# A minibinder against an Acinetobacter HxlR family regulator

The target was an HxlR family transcriptional regulator from Acinetobacter.

Target sequence: MKWIEATEQNCPIAQSLAIFGDRWTLLIIRNAFTGMRKFEHFQKSLGVTRHVLAERLSRLVEQGILEKQPYIDRQQRFEYVLTEKGRELLPILMAMVEWGVKWTEADPPNFNQLMG

Starting binder sequence: SARERLKKYIRKLKRTIKQQLKNKAETKADLKNLPDEAEDERAELEKNLEFTITMIAWLKEKAAEGEAELQ

This is the structural model for those sequences.
Amino acid sequence: MKWIEATEQNCPIAQSLAIFGDRWTLLIIRNAFTGMRKFEHFQKSLGVTRHVLAERLSRLVEQGILEKQPYIDRQQRFEYVLTEKGRELLPILMAMVEWGVKWTEADPPNFNQLMG
Amino acid sequence: SARERLKKYIRKLKRTIKQQLKNKAETKADLKNLPDEAEDERAELEKNLEFTITMIAWLKEKAAEGEAELQ
Repeated sequence: MKWIEATEQNCPIAQSLAIFGDRWTLLIIRNAFTGMRKFEHFQKSLGVTRHVLAERLSRLVEQGILEKQPYIDRQQRFEYVLTEKGRELLPILMAMVEWGVKWTEADPPNFNQLMG
Repeated sequence: SARERLKKYIRKLKRTIKQQLKNKAETKADLKNLPDEAEDERAELEKNLEFTITMIAWLKEKAAEGEAELQ
């Protein structure tokens, strides 16, 4: 989806939103920070369709935020790990947590996502 | 009110610190109990433990900032 008009192409916020300004992408990044790496674990944790998750992960790999690594057992299985570029998103994620805890009814998130 | 919101924020942070300390202890126990050959599971738990420790430190810092603002 092309979110950005031509006049916004020189805006760092708009450029960032083009990458992670949807419902799922920052949640995927959050789970990657907790050590989650496998497609099936992301899918179970987020409850997103296989198609949507595959598209979002592909975009994050294309943008250099995640690195796709083959899972040796199966050629059809891959692991997704944060890159250096991806790890630099942590302050943004934490700022969202701080704002959300302060201004919404949400508690700070429980990041033990690997235990399901 | 802003003061009531700040108190609620601090209370939420403290509740989550308690939960994260429990998660840390559970993850450490899980790591000790993993079979030597469970390399993938160990790597995931080690990364999760690292993130949990970082989160606890962050939560404690934010709680301390909130307490100072209340005085």

All the structures and binding effects described here were predicted by computation, and none was measured.

## Helix 1 and the target backbone

In round 1, the model indicated impaired binding for the K12L replacement. Binder Lys12, on helix 1, had hydrogen-bonded to the backbone of target Val101, Thr104 and Ala106, where a helix runs into a loop, while resting against Val101 and Pro108. Carbonyls exposed at the end of a helix are natural partners for a lysine amine. Leucine has no donor to offer them, which may be why the variant could not be placed reliably on the target.

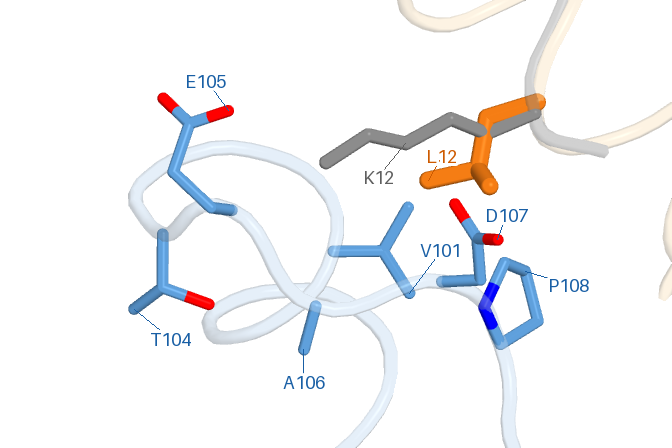
K12L laid onto the earlier pose near target Val101, Thr104 and Ala106, with the old side chain gray, the new one orange and the target residues blue. The close-ups each come from a single predicted structure, whose polar contacts are dashed; the text counts only contacts that most of the models share.

The K12N variant of round 2 was predicted to bind worse than the starting design, which remained the incumbent. Its position on the target was also uncertain. Asparagine can donate hydrogen bonds, but it is short and neutral, so polarity alone was apparently no substitute for lysine's reach and charge.

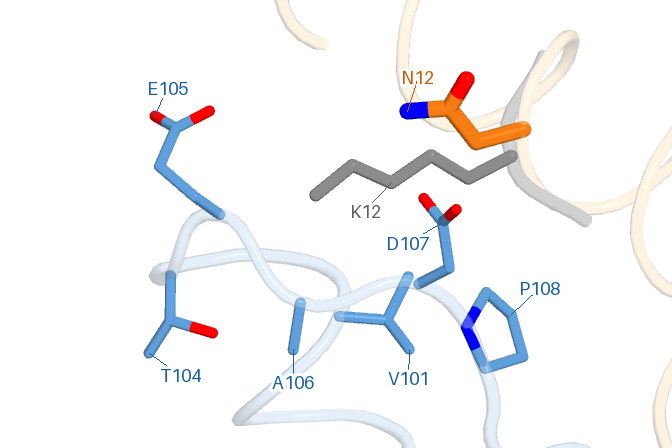
K12N laid onto the earlier pose, beside target Val101 and Thr104 through Pro108.

## Polar and aromatic contacts on helix 2

Round 3 paired E44D with W58K, and the modelled variant seemed to bind less strongly than the incumbent. Binder Glu44 had formed a salt bridge with target Arg37, while binder Trp58 had covered Met94, Val97 and Glu98 on a target helix. Aspartate shortens the acid's reach, and lysine puts a charge over a partly nonpolar surface. Either could have hurt, and no dependable complex emerged to tell them apart.

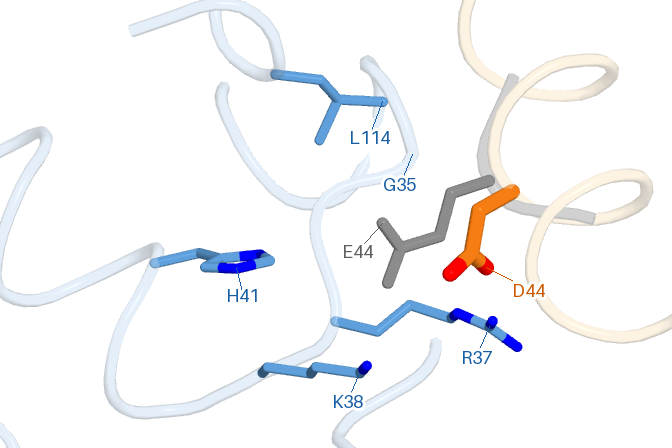
E44D laid onto the earlier pose, near target Gly35, Arg37 and Lys38.

## Along helix 1

For A25K with T27I, in round 4, the calculation gave essentially unaltered binding. Neither binder position held a steady contact with the target before or after, which probably explains the tolerance for a new charge and a nonpolar side chain. Elsewhere, binder Asn48 lost its hydrogen bond to the backbone of target Thr34 at no evident cost. The incumbent stayed.

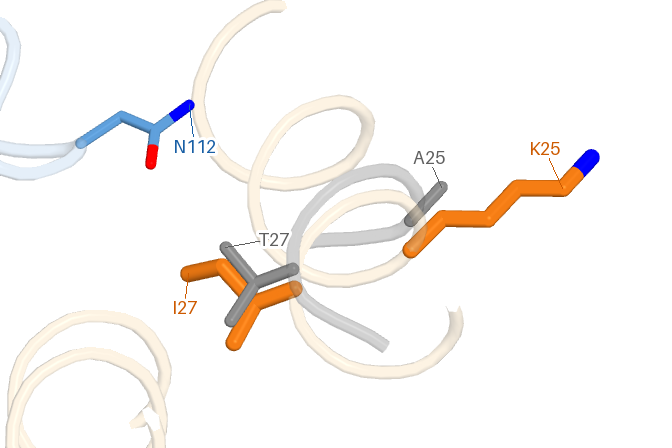
A25K and T27I, shown with target Asn112.

The R5L variant of round 5 was expected to bind about as well as the incumbent and was not kept. Binder Arg5 had leaned against target Trp103, whereas leucine made no lasting contact. That contact, near the start of helix 1, appeared to contribute little.

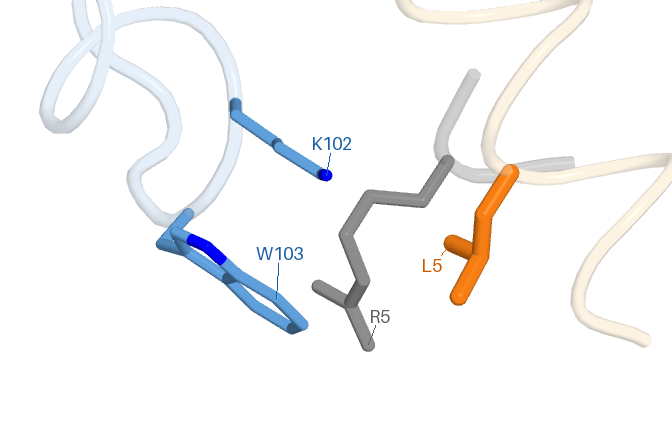
R5L beside target Lys102 and Trp103.

In round 6, E26N seemed from the prediction to bind about as strongly as the incumbent. Binder Glu26 had only grazed target Asn112, and the shorter, neutral asparagine found no regular partner. There was presumably little to lose here, and the glutamate stayed.

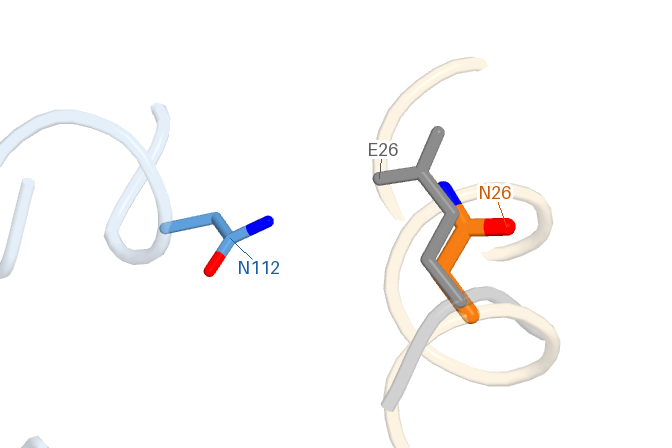
E26N beside target Asn112.

Computed binding for Q19N, in round 7, was largely unchanged. Shortening the binder's amide side chain by one methylene removed its contact with target Asn110, while binder Tyr9 picked up a hydrogen bond to target Glu98. The two changes may have offset each other, or both may have been minor. The replacement was not carried forward.

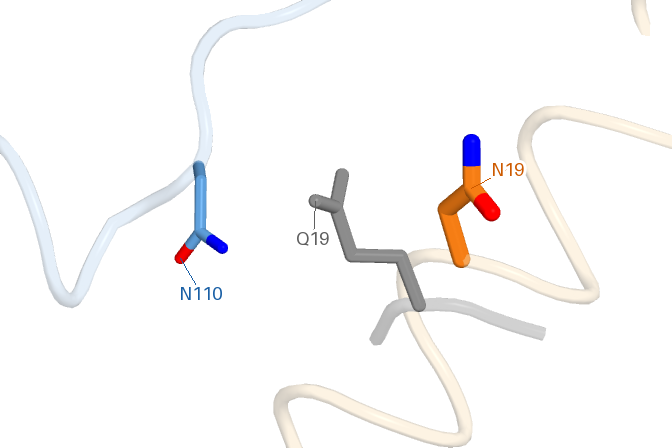
Q19N beside target Asn110.

The T16G variant of round 8 was predicted to bind far better, and it became the incumbent. Binder Thr16 had sat against target Pro108. Glycine only brushed that proline, but binder Gln20, one helical turn along, gained a hydrogen bond to the backbone of target Pro109. Glycine usually costs a helix some stability, so the gain suggests that the branched threonine had been in the way and that removing it let the target loop settle against the binder.

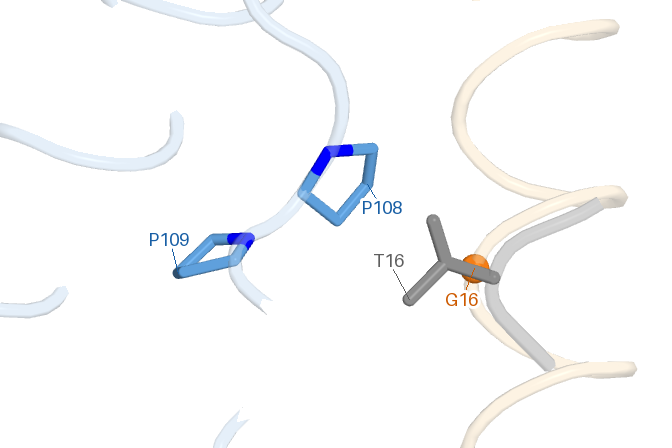
T16G beside target Pro108 and Pro109.

In round 9, the model reported severely impaired binding for K12H. In the new incumbent, binder Lys12 still bonded to the backbone of target Val101, Thr104 and Ala106, but with histidine there was no trustworthy arrangement of the two chains. A shorter, mostly neutral ring probably cannot serve those carbonyls as a flexible, charged amine can.

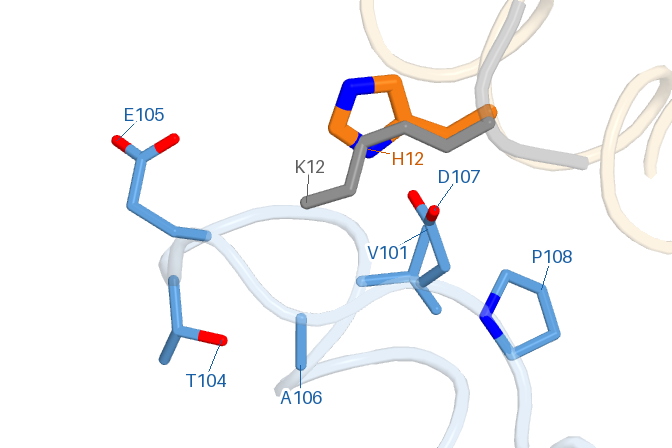
K12H with target Val101 and Thr104 through Pro108.

Round 10 combined R15N and Q20K in a variant that was expected to bind worse. Binder Arg15 gave up its salt bridge to target Asp107, while Lys20 preserved the bond that glutamine had made to the backbone of target Pro109. Binder Gln19 also left target Asn110, although binder Asn23 and Asp40 gained hydrogen bonds to target Asn112 and Tyr71, respectively. The lost salt bridge was one possible cause and the new charge at position 20 another, and this pair could not separate them.

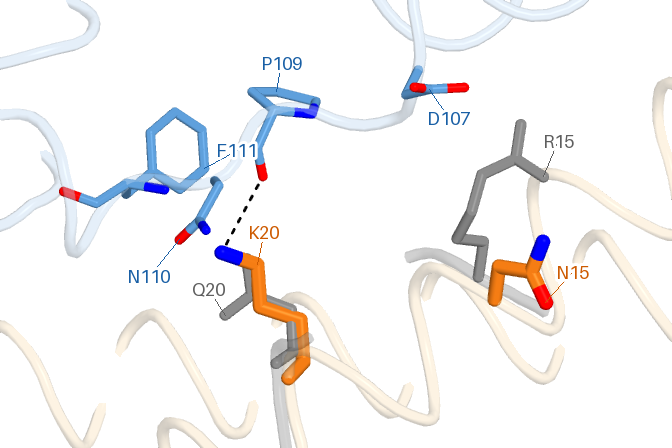
R15N and Q20K with target Asp107, Pro109, Asn110 and Phe111.

## Both helices against the target's loops

In round 11, E44Q appeared in the model to bind about as strongly as the incumbent. Binder Glu44, on helix 2, had lain against target Arg37 but also close to the like charge of target Glu79. Glutamine made only glancing contacts in that region, and binder Asn23 gained a hydrogen bond to target Asn112. Neutralizing the acid may have removed attraction and repulsion in similar measure, and Glu44 was retained.

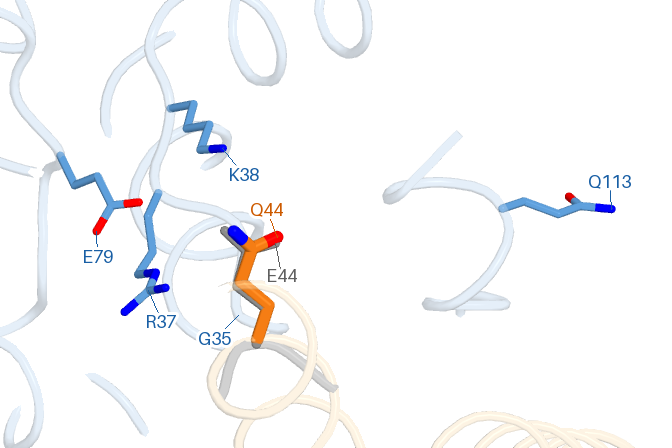
E44Q among target Gly35, Arg37, Lys38 and Glu79.

Round 12 tried K12N on the Gly16 background, and the calculation pointed to impaired binding. The binder adopted a different pose, in which Asn12 hydrogen-bonded to the backbone of target Pro108 and Pro109 and lay against Pro109 and Phe111. These contacts apparently did not make up for the lysine's bonds at the end of the target helix.

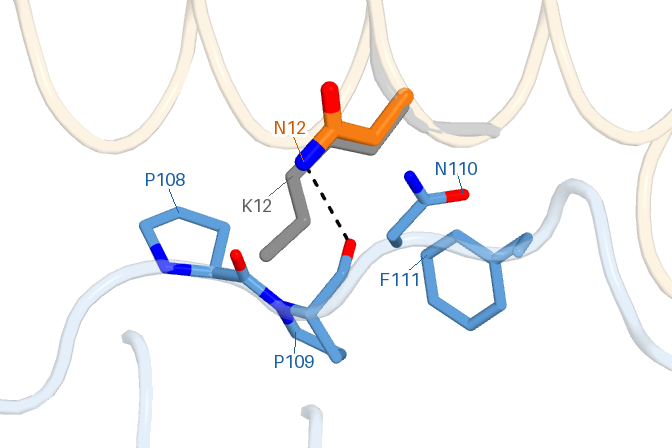
K12N with the old binder laid onto the new pose, beside target Pro108 through Phe111.

The R15P and F51Y variant of round 13 was predicted to bind far worse, and its placement on the target was unresolved. Binder Arg15 had paired with target Asp107, and binder Phe51 had nestled among target Phe33, Thr34 and Phe111. Proline lacks the backbone NH that a helix needs and could have distorted helix 1, while tyrosine would bring a hydroxyl into a largely nonpolar site. Either or both could account for the result.

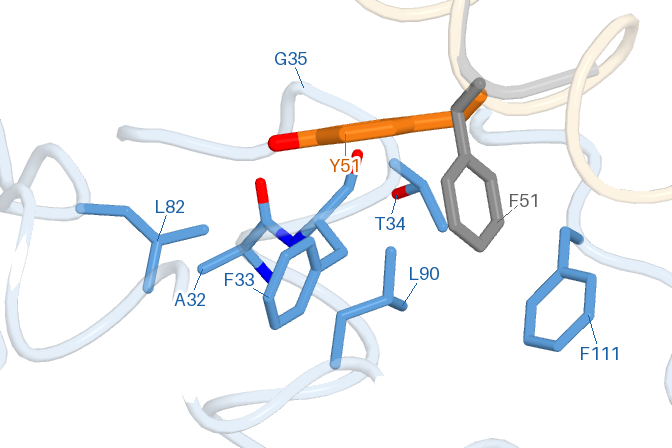
F51Y laid onto the earlier pose, among target Phe33, Thr34, Leu90 and Phe111.

With Y9F and K12L together, in round 14, modelled binding seemed far weaker than the incumbent's. Binder Tyr9 had rested on target Val101 and Lys102, next to the backbone site held by binder Lys12. The variant gave no reliable complex to inspect. Phenylalanine keeps the ring, and K12L had already been harmful alone, so the lysine was the likelier loss, though a contribution from Y9F could not be excluded.

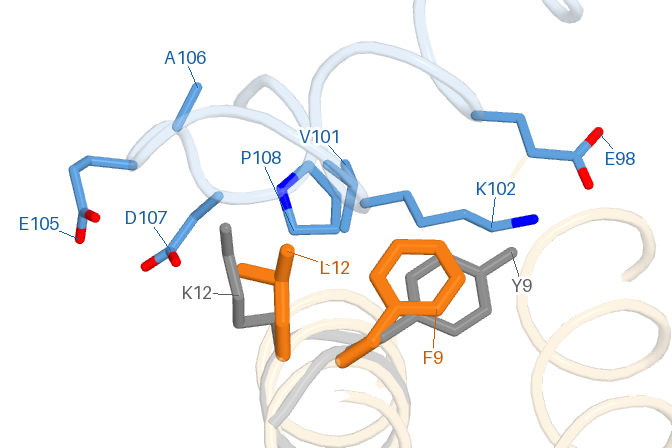
Y9F and K12L laid onto the earlier pose, near target Glu98, Val101, Lys102 and Ala106.

For R15H, in round 15, the model showed binding much as before, and the incumbent stood. Histidine lost the salt bridge to target Asp107, and binder Gln19 again parted from target Asn110. Exposed salt bridges often bring little net benefit, because water solvates both partners well. The result suggests that losing this one was not enough to explain round 10 or round 13.

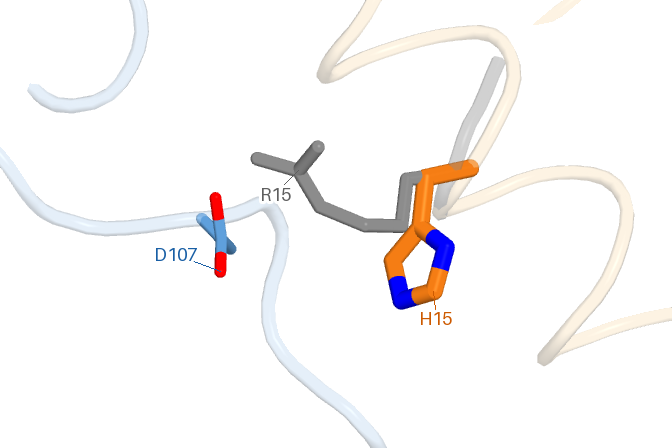
R15H beside target Asp107.

## The binding face of helix 2

Round 16 brought N48H and F51L, and the variant was computed to bind worse. Binder His48 kept asparagine's hydrogen bond to the backbone of target Thr34, added one to target Asn112, and pressed against Thr34 and Phe111. Binder Leu51 touched the same target residues as phenylalanine had, and binder Met55 reached target Pro109. The contacts therefore did not explain the decline. Leucine may have filled the aromatic site less well, but neither replacement was tested alone.

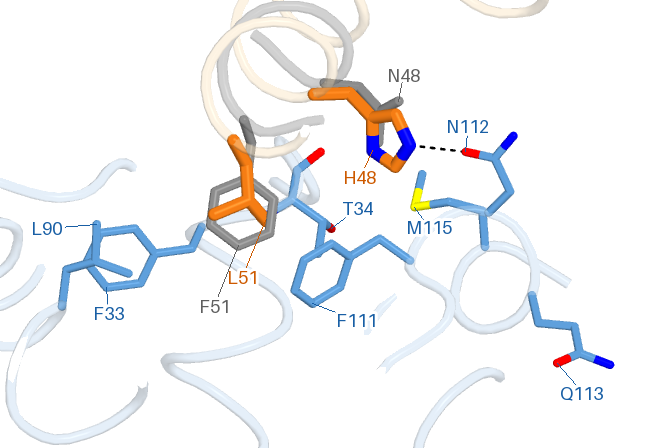
N48H and F51L with target Phe33, Thr34, Leu90, Phe111 and Asn112.

In round 17, D40S with W58F seemed, by prediction, to bind far more strongly than the incumbent, and both were carried forward. Binder Asp40 had made a backbone hydrogen bond to target Arg37 but held its charge near Glu79, on a target strand. Serine instead hydrogen-bonded to Glu79 and lay against target Tyr71. Binder Phe58 kept tryptophan's contacts with target Met94 and Glu98, though not with Val97.

Elsewhere, binder Leu13 met target Val101, binder Glu41 formed a salt bridge with target Lys38, and binder Glu44 settled against target Gly35. Trading repulsion between two acids for a hydrogen bond is an appealing explanation, but the smaller ring could also have improved the fit, so the credit belongs to the pair.

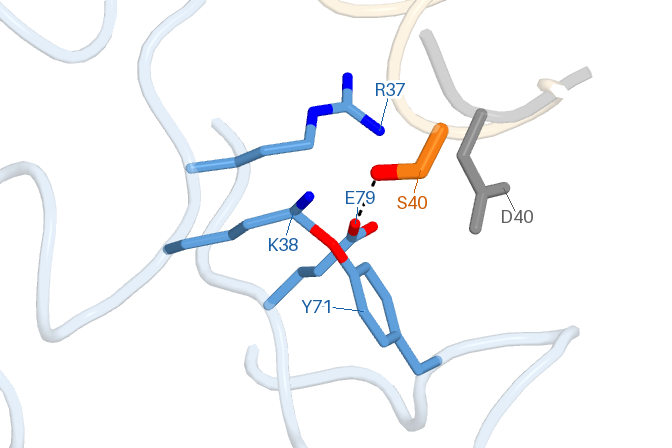
D40S among target Arg37, Lys38, Tyr71 and Glu79.

The calculation for K47A, in round 18, gave improved binding, and this variant became the incumbent. Binder Lys47 had skimmed target Phe33, Thr34, Gly35 and Arg37, and alanine stayed in light contact with Phe33 and Gly35. Target Lys38 exchanged its salt bridge with binder Glu41 for one with binder Glu44 and gained a hydrogen bond to binder Ser40. Farther off, binder Arg5 left target Trp103. Removing a long, positive side chain beside a positively charged target loop plausibly let that loop engage helix 2 better.

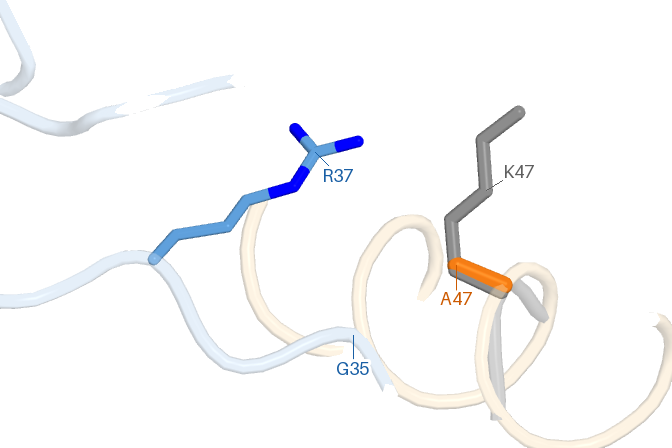
K47A beside target Gly35 and Arg37.

The A47N and N48A variant of round 19 was predicted to bind far worse. Binder Asn47 made only marginal contact with target Phe33 and Arg37, and binder Ala48 could not keep the side-chain hydrogen bond to the backbone of target Thr34. Binder Ser40 and Glu44 both lost their bonds to target Lys38, although binder Arg5 returned to target Trp103. The Thr34 bond had vanished harmlessly in round 4, so the broader loosening along this loop seems the better explanation, with neither replacement singled out.

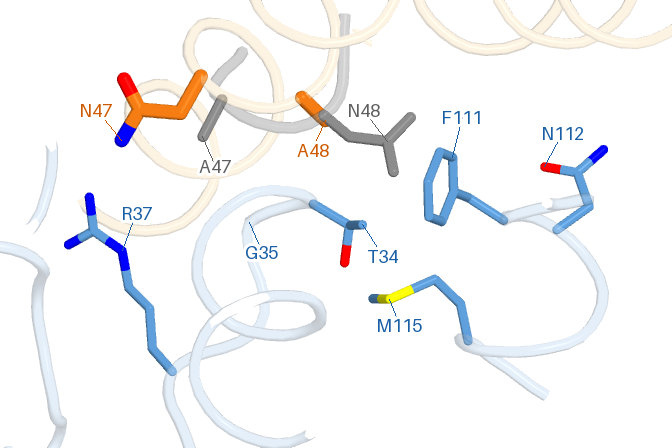
A47N and N48A with target Thr34, Gly35, Arg37 and Phe111.

## The whole interface

The best design overall came from round 18. It carried T16G, D40S, K47A and W58F, and was predicted to bind far better than the start, with a confidently modelled interface.

Final binder sequence: SARERLKKYIRKLKRGIKQQLKNKAETKADLKNLPDEAESERAELEANLEFTITMIAFLKEKAAEGEAELQ

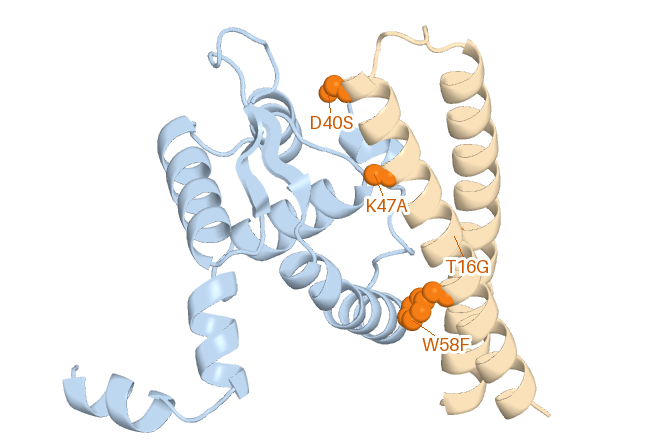
The final complex, with the target pale blue, the binder pale orange and the side chains that differ from the start shown as orange spheres.

On helix 1, the predictions favored a long, positively charged donor at position 12, where lysine reached the backbone of target Val101, Thr104 and Ala106. Leucine, asparagine and histidine all fared worse. They also favored glycine over threonine at position 16, opposite target Pro108, with binder Gln20 bonding to the neighboring backbone. Binder positions 5, 19, 25, 26 and 27 tolerated the replacements tried, and position 15 accepted histidine.

On helix 2, the favored design laid Phe51, Met55 and Phe58 across the nonpolar surface formed by target Phe33, Leu90, Met94, Val97 and Phe111. Its polar end offered a small, neutral hydroxyl at position 40 to target Lys38 and Glu79, an acid at 44 to target Lys38, and an amide at 48 to the backbone of target Thr34, with a small alanine at 47.

The predictions argued most directly against giving up binder Lys12, crowding position 16 or placing lysine at 47. On the less certain evidence of paired replacements, they also favored avoiding an acid at 40, proline within helix 1, lysine at 58, and departures from binder Asn48 and Phe51.